The target was a bacterial DUF4087 domain-containing protein.

Target sequence: MATSRPTAPQPPVQPQSPPQPIAQTSTSFETRCGWFSNPTPGNISLYDADREWIIGVQGGHQVATDWDWPNFAPDQWVVTNVGSYGYGCACMDVRTNPATGTINDIRNVRAQAIAICQQDPALNRWANLFP

Starting minibinder sequence: GDLELLREVHRIFKEMYEAFKEAKLSSKGDKEEYEEKAYKIFEEYSKRAAEVLRKMGEEVSNWEVARFYMIYQKYGDEEEFVEKLGEALRER

Predicted complex (target, then binder):
Amino acid sequence: MATSRPTAPQPPVQPQSPPQPIAQTSTSFETRCGWFSNPTPGNISLYDADREWIIGVQGGHQVATDWDWPNFAPDQWVVTNVGSYGYGCACMDVRTNPATGTINDIRNVRAQAIAICQQDPALNRWANLFP
Amino acid sequence: GDLELLREVHRIFKEMYEAFKEAKLSSKGDKEEYEEKAYKIFEEYSKRAAEVLRKMGEEVSNWEVARFYMIYQKYGDEEEFVEKLGEALRER
């Protein structure tokens, strides 16, 4: 299946640009980098240059295979909730489903200095979430 | 009215935060015990928050409640939270 497929009819998302074909779930891993966020139990997301990607939702989507949290150093993690909940800067090797905005497979997650994400202009859209 | 309902969401999130603190203390450094308690705490309080938001005509998921709790984490003052949550709901 080499050609793009038609965009399925969707409820009233009013795109500012022409509709584009929605890629099927990737069969190869890709690297995505950005804000790795775990603000509450069971809710984990990656906010990269493209969008929020859902890693896990309490009572919903979960990555099917086991994966390891990176070892965030104390200066690589901002605690925002009691315990260890918060956010950090990370790169991940993942497979996504763009149609649902989910990460379906994780091969690894690598911690980075907070400043890398803070100073990345591609992440400016998220600055209010990750001060 | 809607303002009173938004203030009720703030109170629920404040109570949830206090419940997390109590669970952390009672777990005495046992990470898995705290995480298990915290999971149940968020499950319970997120349902209560969602029920209040439903009275405003807002159908929200557990994930969306987590997003709204991020607002509470940044804007914990009641009036700031009510303003910012109101903005977030209008932008949905």
């Amino acid at each position: 299946m080499a050609t793009s497929r038609p965009t399925a009819p969707q409820p009233p998302v009013q795109p500012q640009s022409p509709p584009q074909p929605i890629a099927q779930t990737s069969t190869s891993f890709e690297t995505r980098c950005g804000w790795f966020s775990n603000p509450t139990p069971g809710n984990i997301s990656l906010y990269d240059a493209d969008r929020e990607w859902i890693i896990g939702v309490q009572g919903g989507h979960q990555v099917a295979t086991d994966w390891d949290w990176p070892n965030f150093a104390p200066d690589q993690w901002v605690v925002t909730n009691v315990g260890s909940y918060g956010y950090g800067c990370a790169c991940m090797d993942v497979r996504t489903n763009p149609a649902t905005g989910t990460i379906n497979d994780i091969r690894n997650v690598r911690a980075q200095a907070i400043a890398i994400c803070q100073q990345d202009p591609a992440l400016n859209r998220w600055a209010n979430l990750f001060p | 009215g809607d303002l009173e309902l938004l203030r009720e969401v703030h109170r629920i999130f404040k109570e949830m935060y206090e419940a997390f603190k109590e669970a952390k203390l009672s777990s005495k450094g046992d990470k898995e015990e705290y995480e298990e308690k915290a999971y149940k705490i968020f499950e319970e309080y997120s349902k209560r928050a969602a029920e209040v938001l439903r009275k405003m005509g807002e159908e929200v998921s557990n994930w969306e409640v987590a997003r709204f709790y991020m607002i509470y984490q940044k804007y914990g003052d009641e009036e700031e939270f009510v303003e910012k949550l109101g903005e977030a709901l209008r932008e949905r």

Nothing was measured experimentally; all structures and binding effects were computational predictions.

## Step 1: Tyr34→Asn

Tyr34, on the binder's second helix, lay against target Val82 and Tyr85 and hydrogen-bonded to the Val82 backbone. Put simply, Tyr34→Asn was predicted to make the binder stick less tightly. Asn34 made no steady contact, probably because it was too short to replace either the ring or its hydroxyl. The starting design remained the baseline.

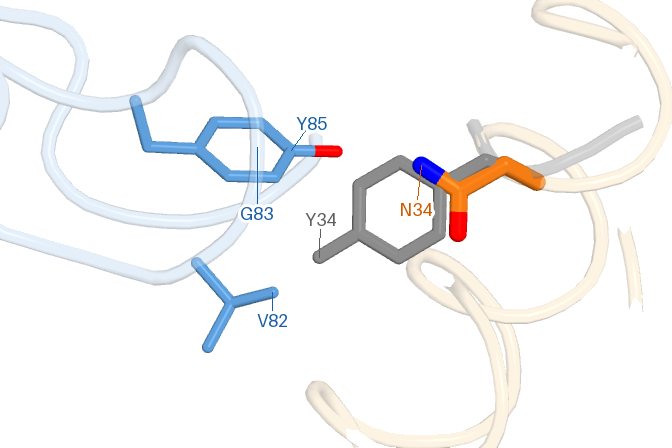
Tyr34→Asn, with the old side chain in gray, the new one in orange, and target Val82, Gly83 and Tyr85 in blue. Here and below, any dashes link polar atoms that lie close in one sampled model; the text follows the consensus of the predictions, so the two can differ.

## Step 2: Gln73→Asp

On the binder's third helix, Gln73 touched target Thr80 and hydrogen-bonded to the backbone of target Pro39. What Gln73→Asp did to predicted binding was leave it about as it was. Asp73 kept the Thr80 contact without the hydrogen bond, suggesting that this bond was dispensable here. The change was not kept.

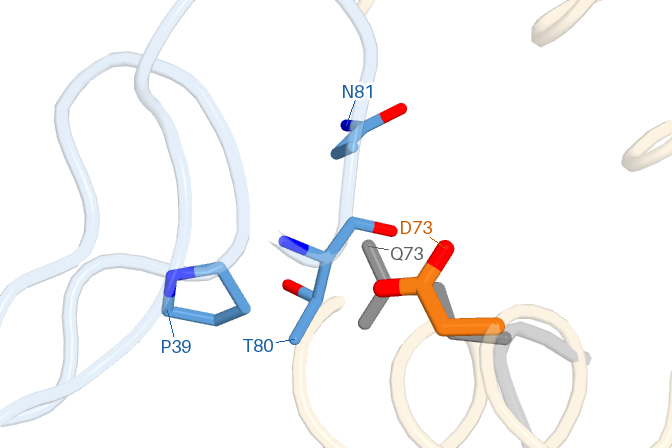
Gln73→Asp beside target Pro39, Thr80 and Asn81.

## Step 3: Glu35→Met

Binder Glu35, on the second helix, only grazed target Ser84 and Tyr85. Glu35→Met left a weaker predicted binder and was dropped. Met35 merely brushed Tyr85, while hydrogen bonds to target Gly59 and Asn43 disappeared elsewhere. An unburied hydrophobic side chain may have been unfavorable, but the local contacts explained little.

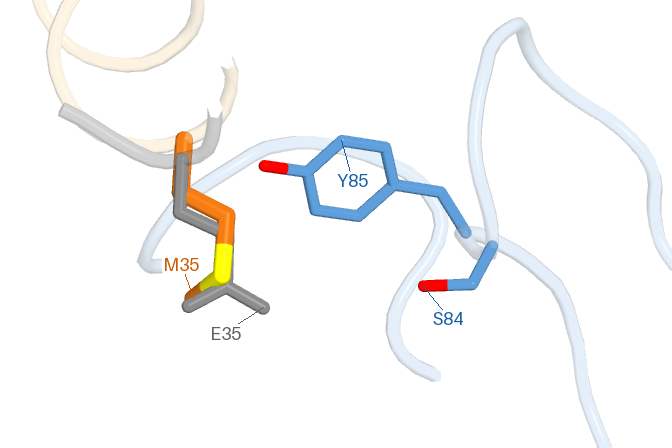
Glu35→Met near target Ser84 and Tyr85.

## Step 4: Phe20→Gln

From the binder's first helix, Phe20 nestled against target Pro41, Asn81 and Val82. For Gln in its place, the prediction was a large loss of affinity. The variant could not be placed on the target with confidence and was discarded. A flexible polar amide was presumably a poor substitute for a ring bridging two target loops.

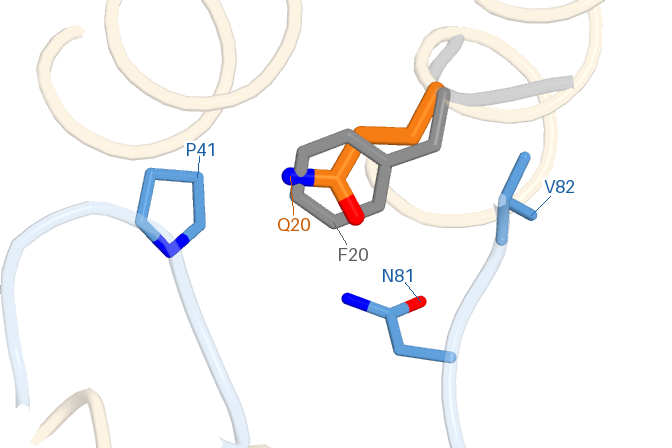
Phe20→Gln, laid onto the earlier design's pose, with target Pro41, Asn81 and Val82.

## Step 5: Phe20→Val

The same binder ring, between target Pro41, Asn81 and Val82, was next exchanged for valine. In the model, this rendered the binder far less sticky, so Phe20 stayed. Again no reliable binding arrangement emerged. Hydrophobicity alone seemed insufficient, perhaps because valine could not span the gap.

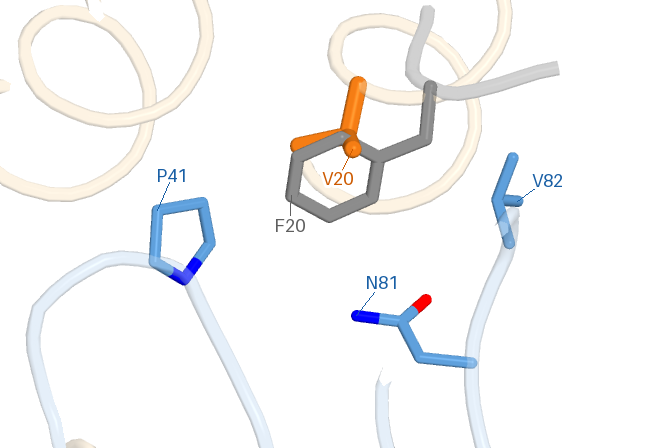
Phe20→Val with target Pro41, Asn81 and Val82.

## Step 6: Phe20→Tyr

Phe20→Tyr added a hydroxyl to the binder ring facing target Pro41, Asn81 and Val82. Judged against the baseline, it conferred essentially no change in predicted binding and was not adopted. Tyr20 retained the same partners. Alongside the glutamine and valine results, this suggested that the site needed a broad aromatic face.

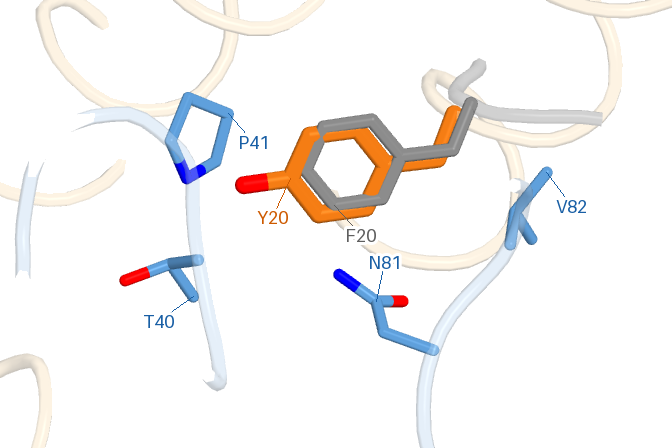
Phe20→Tyr among target Thr40, Pro41, Asn81 and Val82.

## Step 7: Ala66→Val

Ala66, on the binder's third helix, rested against target Asn43. In short, Ala66→Val was predicted to tighten binding. Val66 still touched Asn43, while binder Phe42 traded target Pro41 for Gln58, and binder Asn62 swapped its Asn43 hydrogen bond for one to the Gln58 backbone. The extra methyl groups probably filled spare room. This variant became the baseline.

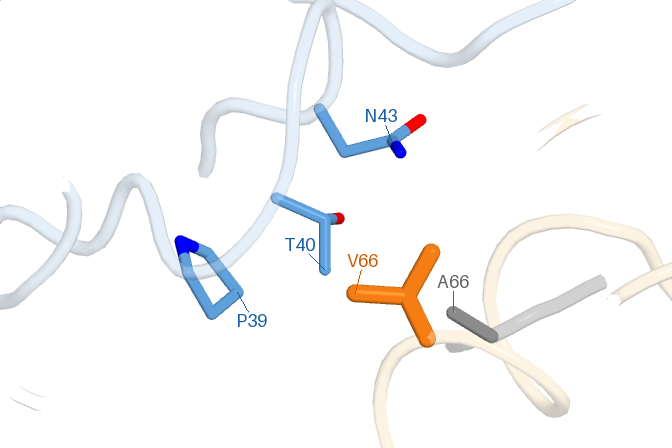
Ala66→Val beside target Pro39, Thr40 and Asn43.

## Step 8: Tyr17→Arg

Binder Tyr17, on the first helix, leaned on target Val82. The computed effect of Tyr17→Arg was to leave binding much as before. Arg17 only skimmed target Thr80 and Val82, so the tyrosine's contact appeared to be a minor one. The baseline kept Tyr17.

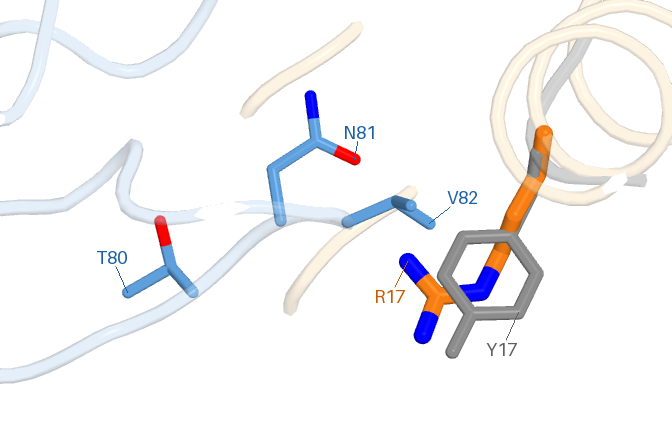
Tyr17→Arg near target Thr80, Asn81 and Val82.

## Step 9: Leu6→Arg

Leu6, early in the binder's first helix, had no lasting contact with the target. Leu6→Arg left an about equally good binder in the prediction and was not carried forward. Arg6 also found no partner, presumably being too far from the interface to matter.

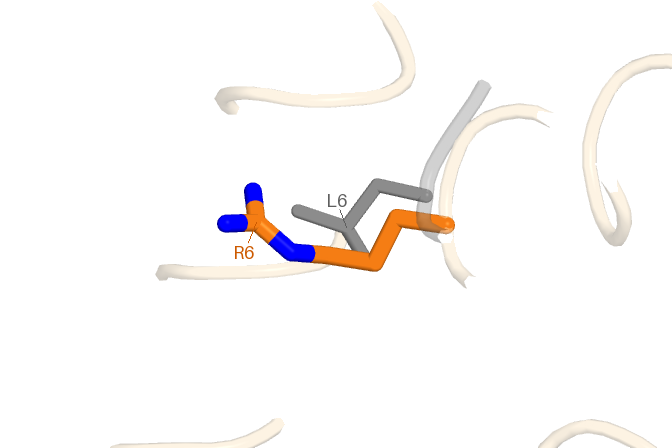
Leu6→Arg, with no target residue close enough to be drawn.

## Step 10: Trp63→Pro

Near the start of the binder's third helix, Trp63 covered target Glu52, Ile54 and Val57. With proline there, the predicted outcome was a gain of affinity. Pro63 held on to Ile54 and Val57 but no longer touched Glu52, and contacts elsewhere with target Tyr47, Gly83 and Tyr85 were lost.

The contacts alone did not explain the gain. Proline is often well accommodated in a helix's first turn, and it may have stiffened the backbone while offering a compact nonpolar surface to the target's strand residues. Pro63 joined Val66 in the baseline.

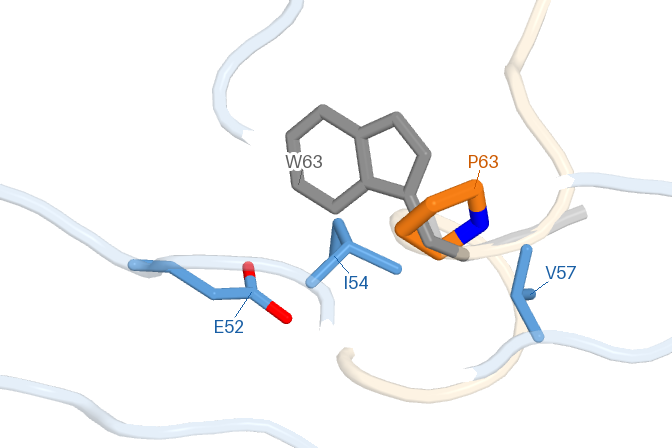
Trp63→Pro against target Glu52, Ile54 and Val57.

## Step 11: Phe42→Leu and Gln73→Thr

Binder Phe42, on the second helix, touched target Thr40 and Gln58, while binder Gln73 engaged target Thr80 and the Pro39 backbone. Together, Phe42→Leu and Gln73→Thr rendered the modelled binder less sticky. Leu42 reached only Thr40, and Thr73 lost the hydrogen bond and scarcely met Thr80. Hydrogen bonds from binder Glu43 and Asn62 to Gln58 also went. Both shorter side chains may have loosened the fit, but their effects could not be separated. Neither was kept.

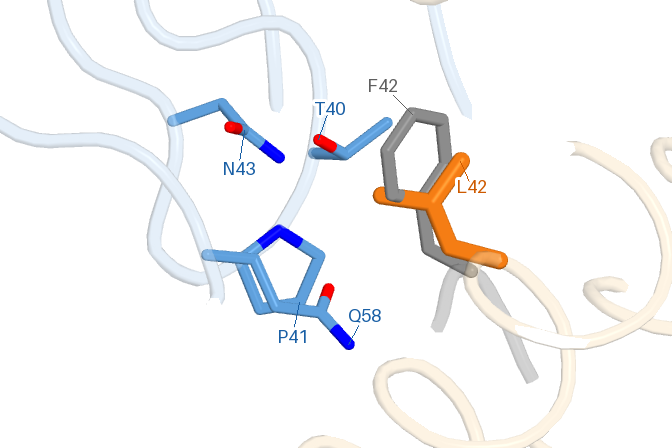
Phe42→Leu with target Thr40, Pro41, Asn43 and Gln58.

## Step 12: Val66→Thr

Binder Val66 now sat against target Pro39 and Asn43. Relative to the baseline, Val66→Thr conferred diminished predicted binding. Thr66 kept Pro39 and hydrogen-bonded to target Thr40, but let go of Asn43, and binder Gln73 lost its bond to Pro39. Since threonine and valine are similar in shape, the likely cost was burying a hydroxyl, which the new bond did not repay. Val66 stayed.

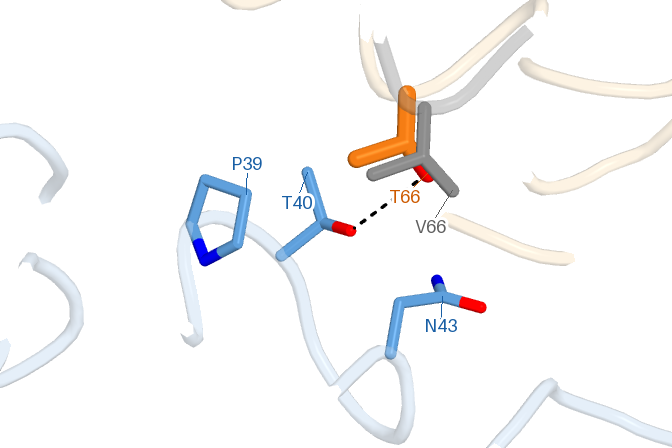
Val66→Thr beside target Pro39, Thr40 and Asn43.

## Step 13: Phe20→Asn and Pro63→Phe

These changes replaced binder Phe20, against target Pro41, Asn81 and Val82, and binder Pro63, against target Ile54 and Val57. Simply put, the pair was predicted to loosen the binder's hold, and it was set aside. Asn20 retained only Val82, while Phe63 touched target Glu52 and Ile54. Binder Tyr34 and Tyr39 also lost contacts. Earlier steps made the missing ring at position 20 a plausible cause, although removing the proline could have contributed.

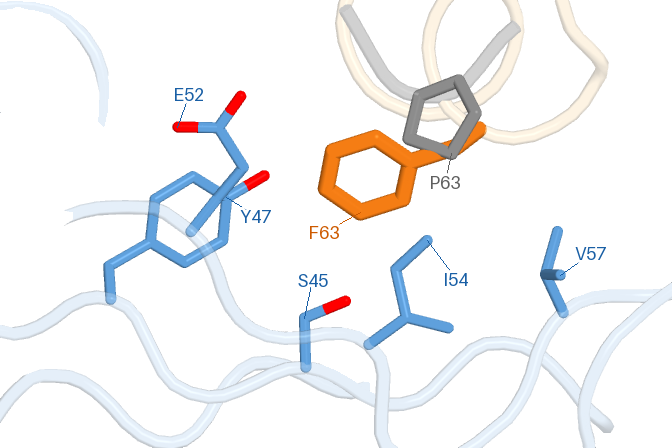
Pro63→Phe with target Tyr47, Glu52, Ile54 and Val57.

## Step 14: Tyr17→Gln and Tyr34→Asn

Both binder tyrosines pressed on target Val82, with Tyr34 also hydrogen-bonding to its backbone. What the two changes did to computed binding was weaken it. Neither Gln17 nor Asn34 stayed in touch with the target. Tyr34→Asn had been unfavorable alone and might have sufficed here, leaving the share of Tyr17→Gln unknown. Both tyrosines were retained.

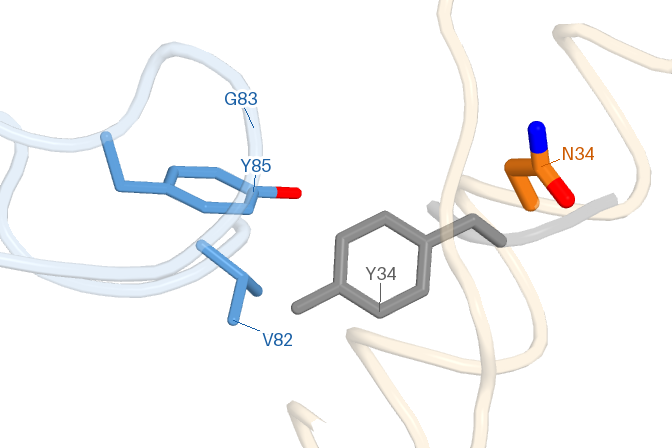
Tyr34→Asn near target Val82, Gly83 and Tyr85.

## Step 15: Tyr39→Ala

Binder Tyr39, on the second helix, spread across target Pro41, Gly42 and Gln58, and its backbone hydrogen-bonded to Gln58. Tyr39→Ala left a binder expected to be weaker, so the baseline stood. Only the backbone bond survived at Ala39, which implied that the ring's coverage of the target loops mattered.

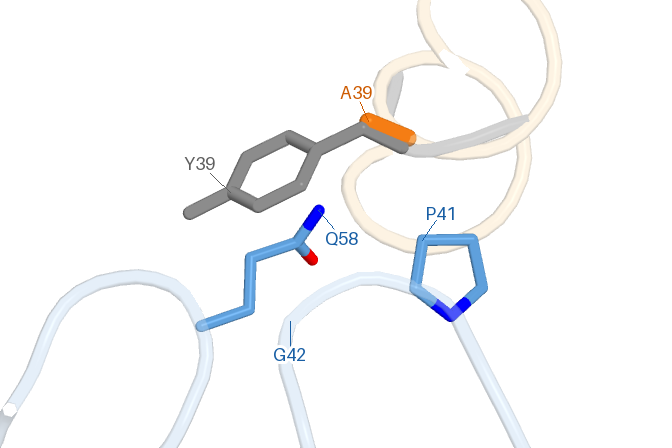
Tyr39→Ala with target Pro41, Gly42 and Gln58.

## Step 16: Lys21→Glu and Glu43→Asp

Lys21, on the binder's first helix, lightly brushed target Val82, and Glu43, on its second, hydrogen-bonded through its backbone to target Gln58. For the two changes together, the prediction was a gain of affinity, and both entered the baseline.

Glu21 and Asp43 made the same contacts as their predecessors. Elsewhere, binder Phe20 gained contact with target Thr40, binder Tyr69 settled against target Asn81, and binder Gln73 hydrogen-bonded to target Thr80, while binder Lys74 released target Asn128. Altered charge or a small shift in seating may have helped, but neither change could be credited alone.

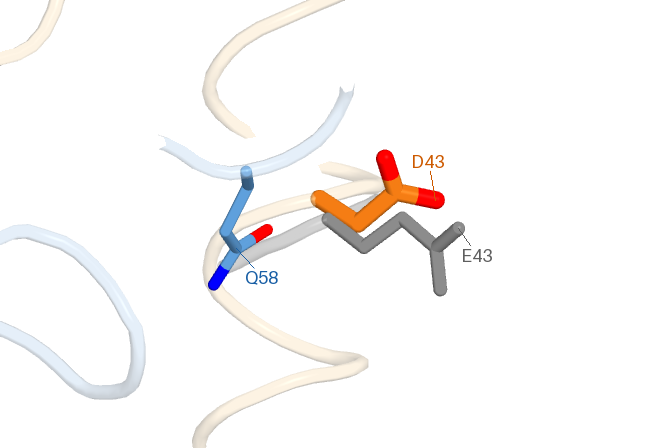
Glu43→Asp beside target Gln58.

## Step 17: Glu35→Ser

Binder Glu35 made only glancing contact with target Pro41 and Tyr85. Glu35→Ser rendered the binder neither noticeably more nor less sticky in the model, and was not adopted. Ser35 was just as marginal. Given the methionine result, this edge position seemed to suit a polar residue without requiring a charge.

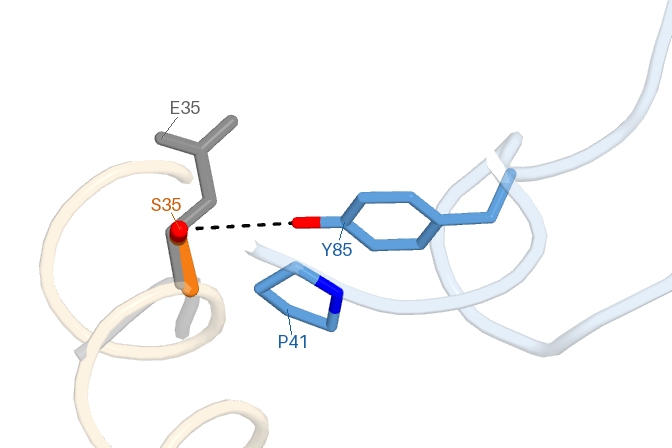
Glu35→Ser near target Pro41 and Tyr85.

## What the target wanted from a binder

The best design came from step 16 and carried Lys21→Glu, Glu43→Asp, Trp63→Pro and Ala66→Val. It was predicted to bind far better than the start, with a confidently modelled interface.

Final sequence: GDLELLREVHRIFKEMYEAFEEAKLSSKGDKEEYEEKAYKIFDEYSKRAAEVLRKMGEEVSNPEVVRFYMIYQKYGDEEEFVEKLGEALRER

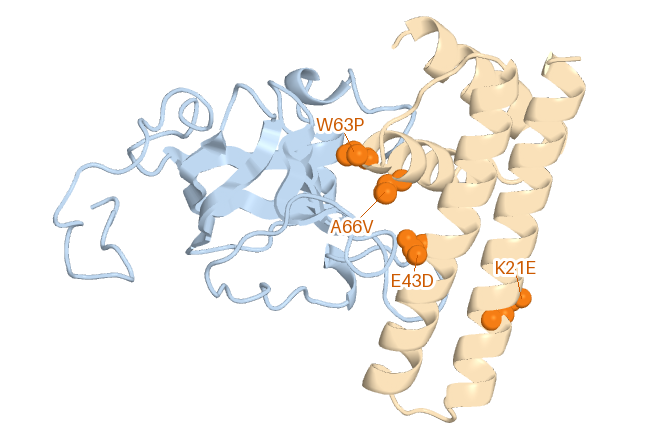
The final complex, with the target in pale blue, the binder in pale orange, and side chains that differ from the start as orange spheres.

The predictions favored aromatic rings against the target's loops: Phe or Tyr at binder position 20 beside target Asn81 and Val82, binder Tyr34 reaching the Val82 backbone, and binder Tyr39 over target Pro41, Gly42 and Gln58. On the third helix they favored compact nonpolar residues, with Pro63 against target Ile54 and Val57, and Val66 against target Pro39 and Asn43. Binder Glu21 and Asp43 were favored as a pair.

The final model also had binder Arg67 in a salt bridge with target Glu52, binder Tyr69 against target Thr40 and Asn81, and binder Met70 among target Pro39, Tyr47, Leu129 and Phe130, though these positions were never varied. Binder positions 6, 17, 35 and 73 each tolerated a polar or charged replacement. The predictions argued against shrinking the binder's rings at 20, 34 or 39, putting a hydroxyl at 66 or methionine at 35, and shortening 42 and 73 together.